# Substitutions in a nanobody directed at a bacterial macro domain

The starting design is a 125-residue nanobody modelled against a macro domain-containing protein from an unclassified member of the Lachnospiraceae.

Target sequence: MVFTEVQEDLFQLPEDYYLAQCISSDFAFTSNTSQAFDKKYGTRSELKRRSMAGMSTAGTYPTVIQTDREPGDGQVFNLVTKEHYYGTTSYETLQQCLALMKERVINQRIEKLAMPQIGCDQDQLEWLKVSTLILKTFADVKNLEIMVCLP

Starting nanobody: QVQLQESGGGLVQAGGSLRLSCAASGHIEDILLMGWFRQAPGKEREFVGAILWITGSTSYADSVKDRFTISRDNAKNTVYLEMNNLKPEDTAVYYCAAWTFDSDDDLWDEDDGYWGQGTQVTVSS

Structure prediction before any mutation:
């Protein structure tokens, strides 16, 4: 696994990148990061439609939900780390979400994963600790590039 | 399996500078994270700062932010703590610690880390 931190725009990355973010199960999308995902890809609208159709486990955390970058591609991982937007998340809960995402990465043979400094926006987790969890979780995943797009 | 040796401690006047070194040996290829902690007499050990070995990313305690800098020398397997504008409250035994990829899920757990013997830093007014 290759892990890099770069000054790149997450939303301008090539089409073969899967993207990741953290959200709450209420789908409030109140953070700058989640609002940017919704503006670019319609992520909040997609999640709400799937919840209303009974196709998702709304209110459940920790879990991971894949939504689209382009129609039908499933290239956005939404790490559900808390129930309410105003709630808190822990390193343990984030670790559980990362483990679930890892299973998807392996099973789908994903080679390129990109993210912002997840957990550090609204949840105020320390990036050094979060990046340590990411590195430990994905350490044994072969042929994976993880790119962190810095603000 | 990882051994850590601190050096560079001593006596310095307030406003002065010191550079601490922490040399790692043994099974160093598994090192994920290295950090500096300090303990003043009668107080609990407190976090000073850490560096992620692969990326070079650093984090610091608020009390030392902008005054202390952590760097690494991969060729020497050594981490440095550059301390500037030292204050009497920085007086403590400074410990180097390391965590590997084989550590338990609780990173930063003192029981899972490898620790040096410590080096005394004394800042006189």
């Amino acid at each position: 696994m290759v892990f890099t931190e770069v000054q790149e725009d997450l939303f301008q990355l090539p089409e073969d990148y899967y993207l990741a973010q953290c959200i709450s199960s209420d789908f409030a999308f109140t953070s700058n990061t989640s609002q940017a995902f919704d503006k670019k890809y319609g992520t909040r609208s997609e999640l709400k439609r799937r919840s209303m159709a009974g196709m998702s486990t709304a209110g459940t955390y920790p879990t991971v939900i894949q939504t689209d970058r382009e129609p039908g591609d499933g290239q956005v991982f939404n790490l559900v780390t808390k129930e309410h937007y105003y709630g808190t998340t822990s390193y343990e809960t984030l670790q559980q979400c990362l483990a679930l995402m890892k299973e998807r990465v392996i099973n789908q043979r994903i080679e390129k994963l990109a993210m912002p400094q997840i957990g550090c926006d609204q949840d105020q987790l320390e990036w050094l600790k979060v990046s340590t969890l990411i590195l430990k979780t994905f350490a044994d995943v072969k042929n994976l590039e993880i790119m962190v797009c810095l603000p | 399996q990882v051994q850590l040796q601190e050096s560079g401690g001593g006596l310095v006047q307030a406003g002065g500078s010191l550079r601490l070194s922490c040399a790692a040996s043994g099974h160093i290829e598994d090192i994920l994270l290295m950090g500096w902690f300090r303990q003043a007499p009668g107080k609990e050990r407190e976090f000073v700062g850490a560096i992620l070995w692969i990326t070079g990313s650093t984090s610091y305690a608020d009390s030392v932010k902008d005054r202390f800098t952590i760097s690494r020398d991969n060729a020497k397997n050594t981490v440095y703590l550059e301390m500037n504008n030292l204050k009497p409250e920085d007086t403590a035994v400074y410990y180097c610690a390391a965590w590997t990829f084989d550590s338990d899920d609780d990173l930063w757990d003192e029981d899972d880390g490898y620790w040096g013997q410590g080096t005394q830093v004394t800042v006189s007014s």

Residues are numbered sequentially along each chain, without an antibody numbering scheme. All three binding loops of the nanobody, CDR1 to CDR3, meet the target helix running from Trp127 to Ala139. CDR2 also reaches Phe3 and Glu5 on a target strand, while CDR3 reaches Gln95 on another helix.

Every structure and every effect on binding described here is computed, not measured. Each mutant is made from, and compared with, the parent sequence, meaning the best design up to that point.

Mutant 1. L32F/S57R alters two loops. In CDR1, Leu32 lies against target Thr132, Leu135 and Lys136; in CDR2, Ser57 hydrogen-bonds to target Glu5. Predicted affinity falls sharply, and the parent is kept. No reliable pose emerges. Phenylalanine may be too bulky against the helix, but the two substitutions are not separated here.

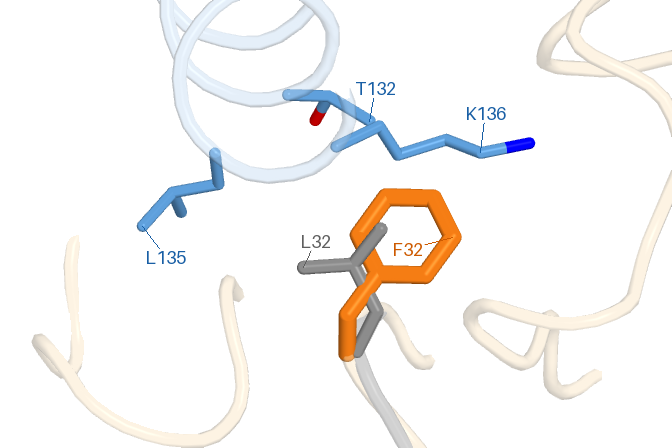
L32F laid onto the parent's pose beside target Thr132, Leu135 and Lys136, with the old side chain gray, the new one orange and target residues blue. Only one of the repeated predictions is pictured each time, with dashes for its possible hydrogen bonds; the text follows the consensus of the predictions, so the two can differ.

Mutant 2. T55N replaces a CDR2 threonine that rests on target Phe3. Predicted affinity is essentially unchanged, so the parent stays. Asn55 hydrogen-bonds to target Glu5, and binder Ile54 gains contact with target Leu135. The new interactions may simply offset the lost packing on the aromatic ring.

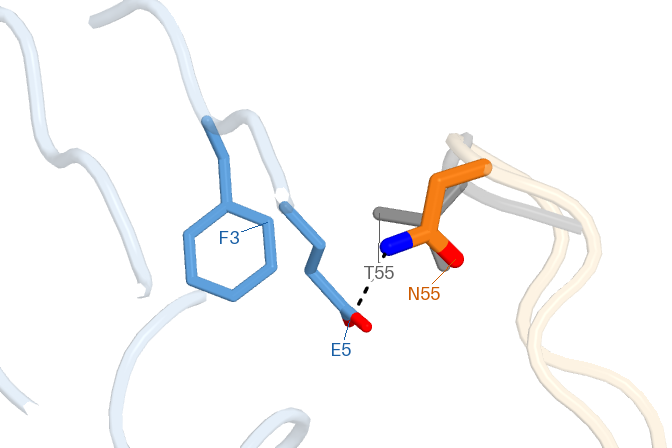
T55N with target Phe3 and Glu5.

Mutant 3. L32P/L33P replaces adjacent CDR1 leucines, the first touching target Thr132, Leu135 and Lys136, the second target Leu128. The mutant is far less likely to bind, by the model, and is dropped. Its placement is uncertain. Proline restricts the backbone and lacks an amide hydrogen, so two in succession probably distort the loop.

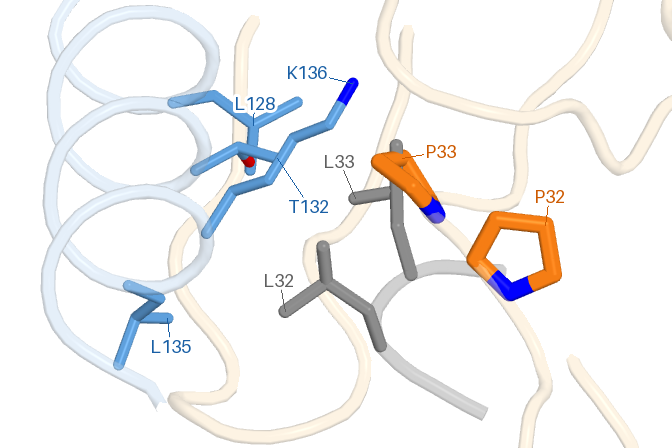
L32P/L33P with target Leu128, Thr132, Leu135 and Lys136.

Mutant 4. S57P/T58E changes CDR2 at Ser57, the partner of target Glu5, and at Thr58, which only grazes target Leu128. This is a poorer predicted binder, and neither substitution is kept. The model gives no dependable pose. Proline cannot supply the serine's hydrogen bond, and glutamate adds negative charge near an acidic part of the target; either could contribute.

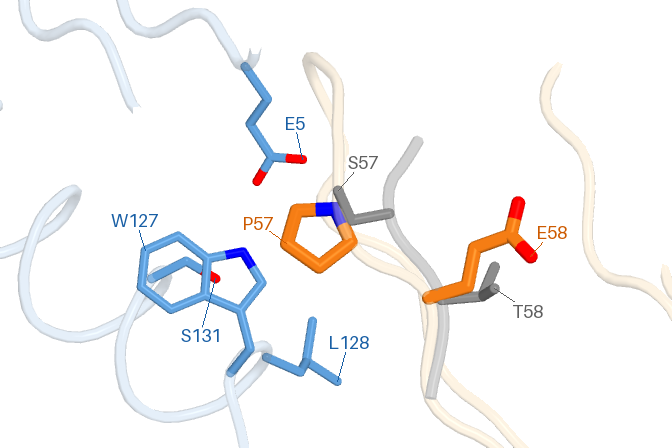
S57P/T58E with target Glu5, Trp127, Leu128 and Ser131.

Mutant 5. L107F exchanges a CDR3 leucine that packs against target Thr132 and Lys136. The mutant outperforms the parent in silico and becomes the new parent sequence. Phe107 keeps contact with Thr132, leaves Lys136 and reaches target Tyr91, Lys129 and Leu133, while binder Asp105 loses its packing on target Gln95. The broad ring probably fills the space between the target's helices better than leucine does, burying more nonpolar surface.

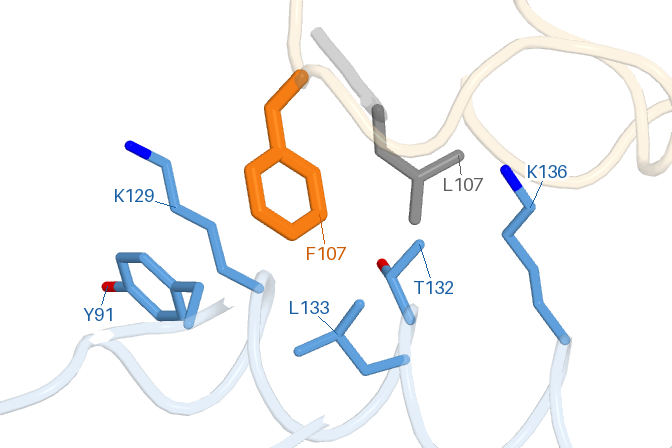
L107F with target Tyr91, Lys129, Thr132, Leu133 and Lys136.

Mutant 6. L52F/W108Q changes CDR2 Leu52, now against target Ser131 and Leu135, and CDR3 Trp108, which covers target Leu128 and Lys129. A large fall in predicted affinity follows, and the parent is retained. No convincing complex forms in the model. Crowding at position 52 and loss of the tryptophan's wide nonpolar face are both plausible causes.

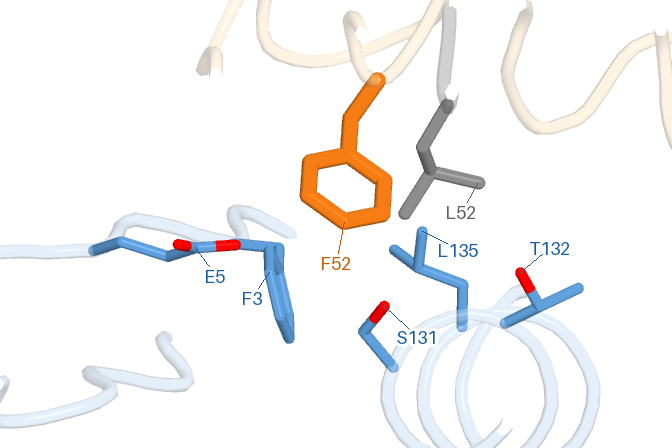
L52F with target Phe3, Glu5, Ser131, Thr132 and Leu135.

Mutant 7. L52P changes only Leu52, the CDR2 neighbour of target Ser131 and Leu135. The substitution is expected to reduce affinity greatly and is rejected. Without a trustworthy pose the mechanism is uncertain, but proline's rigid ring may disturb the backbone at the base of the loop.

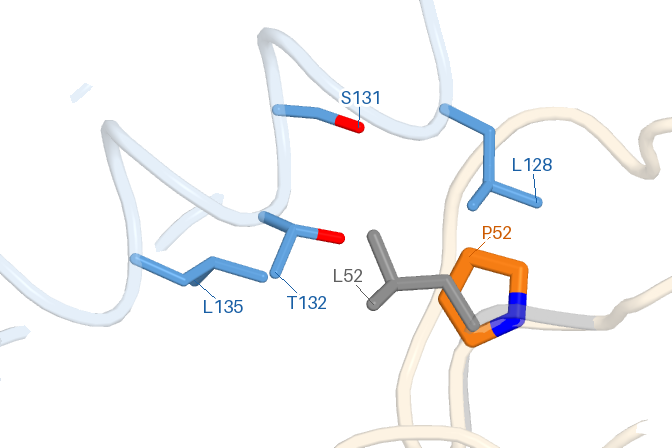
L52P laid onto the parent's pose, with target Leu128, Ser131, Thr132 and Leu135.

Mutant 8. F101G removes the CDR3 ring that lies over target Leu135, Lys136 and Ala139. By the model, the mutant is less likely to bind, so Phe101 stays. The pose is unresolved. Glycine presumably leaves this largely nonpolar end of the helix uncovered, and may also loosen the loop.

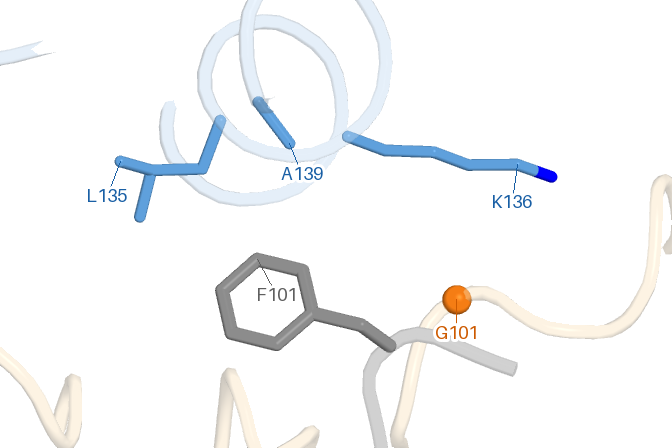
F101G with target Leu135, Lys136 and Ala139.

Mutant 9. L33Y/S57R replaces CDR1 Leu33, which touches target Leu128, and CDR2 Ser57, which bonds to target Glu5. The mutant performs about as well as the parent in silico and is not adopted. Tyr33 contacts target Thr132, Arg57 forms a salt bridge with Glu5 and packs on target Trp127, and binder Asp105 again packs on target Gln95. These contacts bring no net gain, perhaps because an exposed salt bridge competes with water. Arginine can evidently be accommodated in this setting, which casts suspicion on L32F in mutant 1.

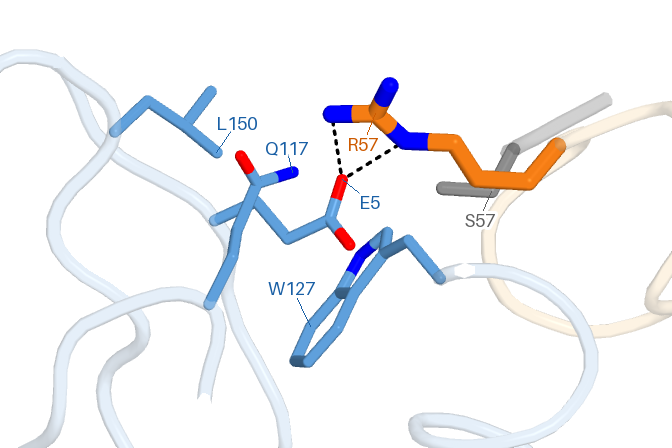
S57R with target Glu5, Gln117, Trp127 and Leu150.

Mutant 10. L32F/D105E enlarges CDR1 Leu32, on target Thr132, Leu135 and Lys136, and lengthens CDR3 Asp105, which hydrogen-bonds to target Gln95 and pairs with the charge of Lys136. The result is a much poorer predicted binder with no settled pose, and it is discarded. Both mutants containing Phe32 fare badly, suggesting limited room there, although the longer glutamate could also misplace its charge.

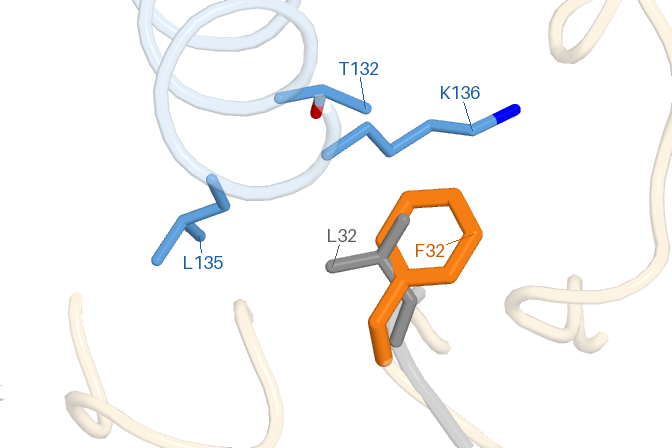
L32F with target Thr132, Leu135 and Lys136.

Mutant 11. L52R/F107N replaces CDR2 Leu52, beside target Ser131 and Leu135, and CDR3 Phe107, which meets target Tyr91, Lys129, Thr132 and Leu133. Predicted affinity drops steeply, and the parent stands. The model cannot place the nanobody with confidence. Arginine may force bulk and charge into a confined site, while asparagine is a poor replacement for the ring's nonpolar surface.

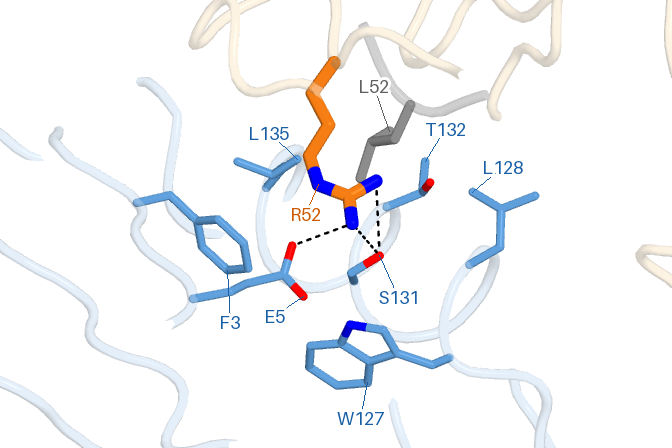
L52R with target Phe3, Glu5, Trp127, Leu128, Ser131, Thr132 and Leu135.

Mutant 12. S59T/D104Q alters CDR2 Ser59, which hydrogen-bonds to target Glu126 and touches Leu128, and CDR3 Asp104, whose backbone bonds to target Lys136. The mutant underperforms in silico and is set aside. Gln104 preserves the backbone bond, and Thr59 still touches Leu128 but loses Glu126. Binder Asp105 gains packing on target Gln95, whereas Phe107 loses target Tyr91. The two lost contacts may explain the decline, as may removal of a negative charge near Lys136.

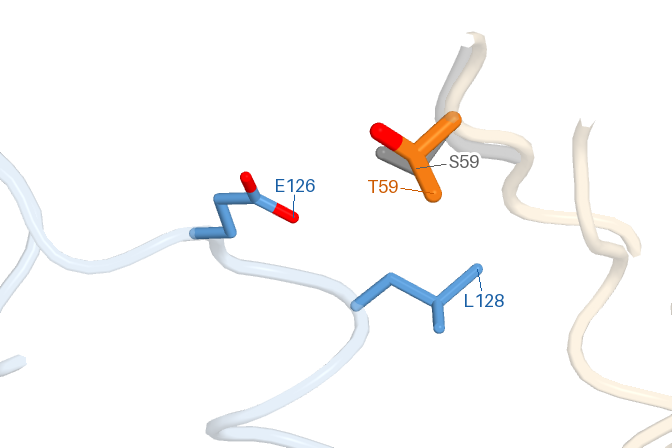
S59T with target Glu126 and Leu128.

Mutant 13. S57T/S59R replaces two CDR2 serines: Ser57 bonds to target Glu5, and Ser59 bonds to target Glu126 while touching Leu128. Predicted affinity falls, so both serines remain. Arg59 makes a salt bridge with Glu126 and keeps contact with Leu128. Thr57 gives up Glu5 and packs on Leu128, as binder Leu52 now does, and binder Phe107 parts from target Tyr91. The larger side chains may shift the nanobody enough to outweigh the new charge pair.

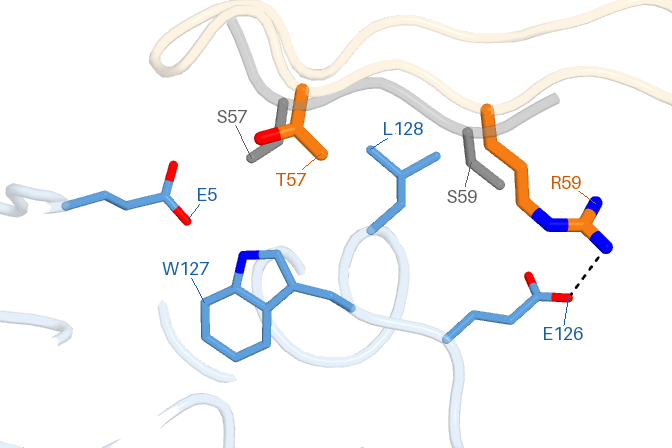
S57T/S59R with target Glu5, Glu126, Trp127 and Leu128.

Mutant 14. D105Q/F107D changes CDR3 at Asp105, the partner of target Gln95 and Lys136, and at Phe107, which lies among target Tyr91, Lys129, Thr132 and Leu133. The pair is expected to reduce affinity and is not carried forward. Gln105 merely packs on Lys136, without the hydrogen bond or salt bridge, and Asp107 makes no lasting contact. Moving the negative charge along the loop apparently sacrifices both a polar anchor and a nonpolar one.

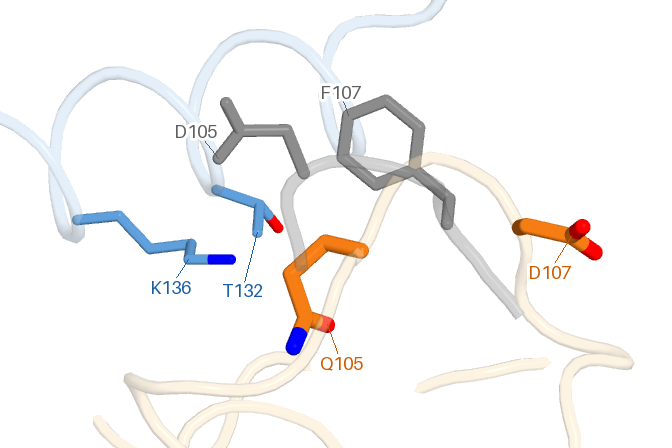
D105Q/F107D with target Thr132 and Lys136, the parent laid onto the mutant's pose.

Mutant 15. L33R/I51Y replaces CDR1 Leu33, which packs on target Leu128, and CDR2 Ile51, which scarcely reaches the same residue. The model finds this mutant much less likely to bind, and the parent is unchanged. No reliable pose is available. Arginine may be ill suited to a nonpolar contact, or tyrosine may disrupt the nanobody's own packing beneath CDR2.

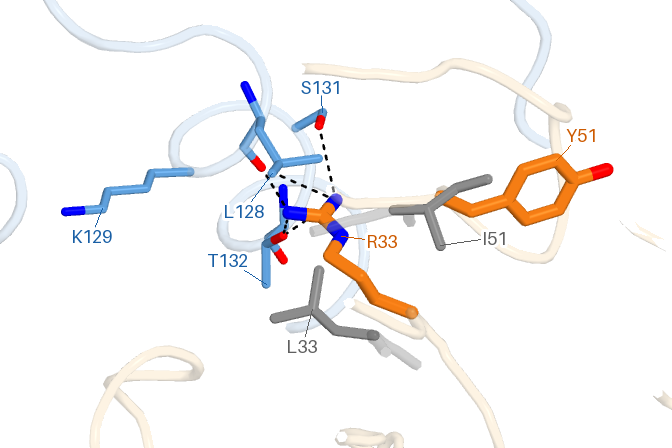
L33R/I51Y with target Leu128, Lys129, Ser131 and Thr132.

Mutant 16. L33I/L52G changes CDR1 Leu33, on target Leu128, and CDR2 Leu52, on target Ser131 and Leu135. Predicted affinity rises markedly, and this becomes the parent sequence. Ile33 packs on target Thr132, while Gly52 only brushes Leu128. Binder Ser57 now lies against Leu128 and hydrogen-bonds to its backbone, Ser59 loses its packing there, and Asp105 regains packing on target Gln95. Removing the side chain at position 52 may let CDR2 settle closer to the helix. That would fit the poor predictions for mutants with phenylalanine, proline or arginine there, but neither substitution is tested alone, so the gain belongs to the pair.

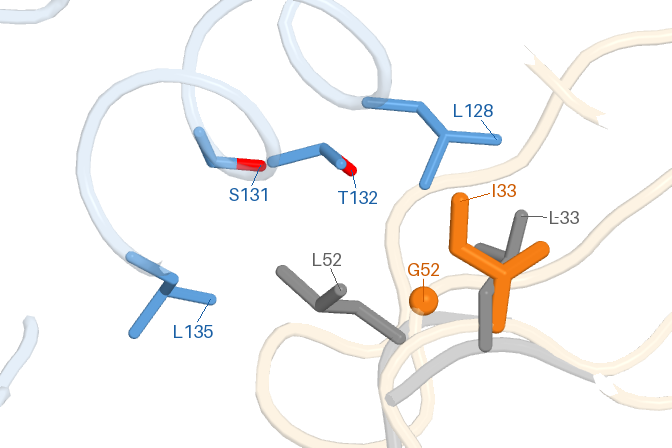
L33I/L52G with target Leu128, Ser131, Thr132 and Leu135.

Mutant 17. S57T/D104P alters CDR2 Ser57, now bonded to the backbone of target Leu128, and CDR3 Asp104, whose own backbone bonds to target Lys136. The mutant underperforms badly in silico and is rejected. Pro104 retains the backbone bond. Thr57 packs on target Trp127 and Leu128 but loses its hydrogen bond; binder Ser59 regains Leu128, and Phe107 loses target Tyr91. Threonine's extra methyl group may spoil a close fit, or proline may strain CDR3. The contacts alone do not account for so large a fall.

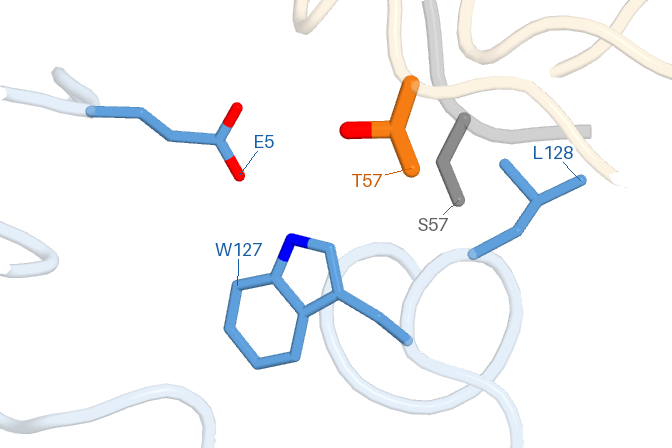
S57T with target Glu5, Trp127 and Leu128.

The best design overall is mutant 16, which carries L33I/L52G/L107F. It is a far better predicted binder than the starting nanobody, and its interface is modelled with confidence.

Final nanobody: QVQLQESGGGLVQAGGSLRLSCAASGHIEDILIMGWFRQAPGKEREFVGAIGWITGSTSYADSVKDRFTISRDNAKNTVYLEMNNLKPEDTAVYYCAAWTFDSDDDFWDEDDGYWGQGTQVTVSS

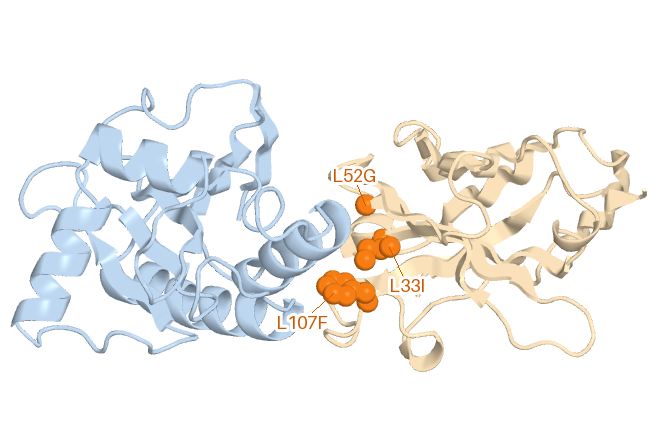
The final complex, with the target pale blue, the binder pale orange and the side chains that differ from the start shown as orange spheres.

The predictions favor a binder that covers the target helix from Leu128 to Ala139 with closely fitting nonpolar side chains. In CDR3, aromatic residues suit the task: Phe107 toward target Tyr91 and Leu133, Phe101 over Leu135 and Ala139, and Trp108 over Leu128 and Lys129. Single substitutions support the first two. CDR1 does best with the aliphatic Leu32 and Ile33, the latter in combination with Gly52 in CDR2, while Ile54 and Thr55 cover target Leu135 and Phe3.

Around this core, the predictions favor short polar side chains. Binder Ser57 bonds to the backbone of target Leu128, Ser59 to Glu126, and Asp105 to Gln95 and Lys136. That lysine also engages the binder's backbone at positions 103 and 104.

The models argue against proline at position 52 and glycine at 101. On the weaker evidence of paired substitutions, they also discourage bulk at 32 or 52, prolines elsewhere in the loops, threonine at 57, and polar replacements for the CDR3 rings. Mutants that add salt bridges to target Glu5 or Glu126 show no predicted gain, so close fit along the helix appears to matter more than extra charge pairs at its edge.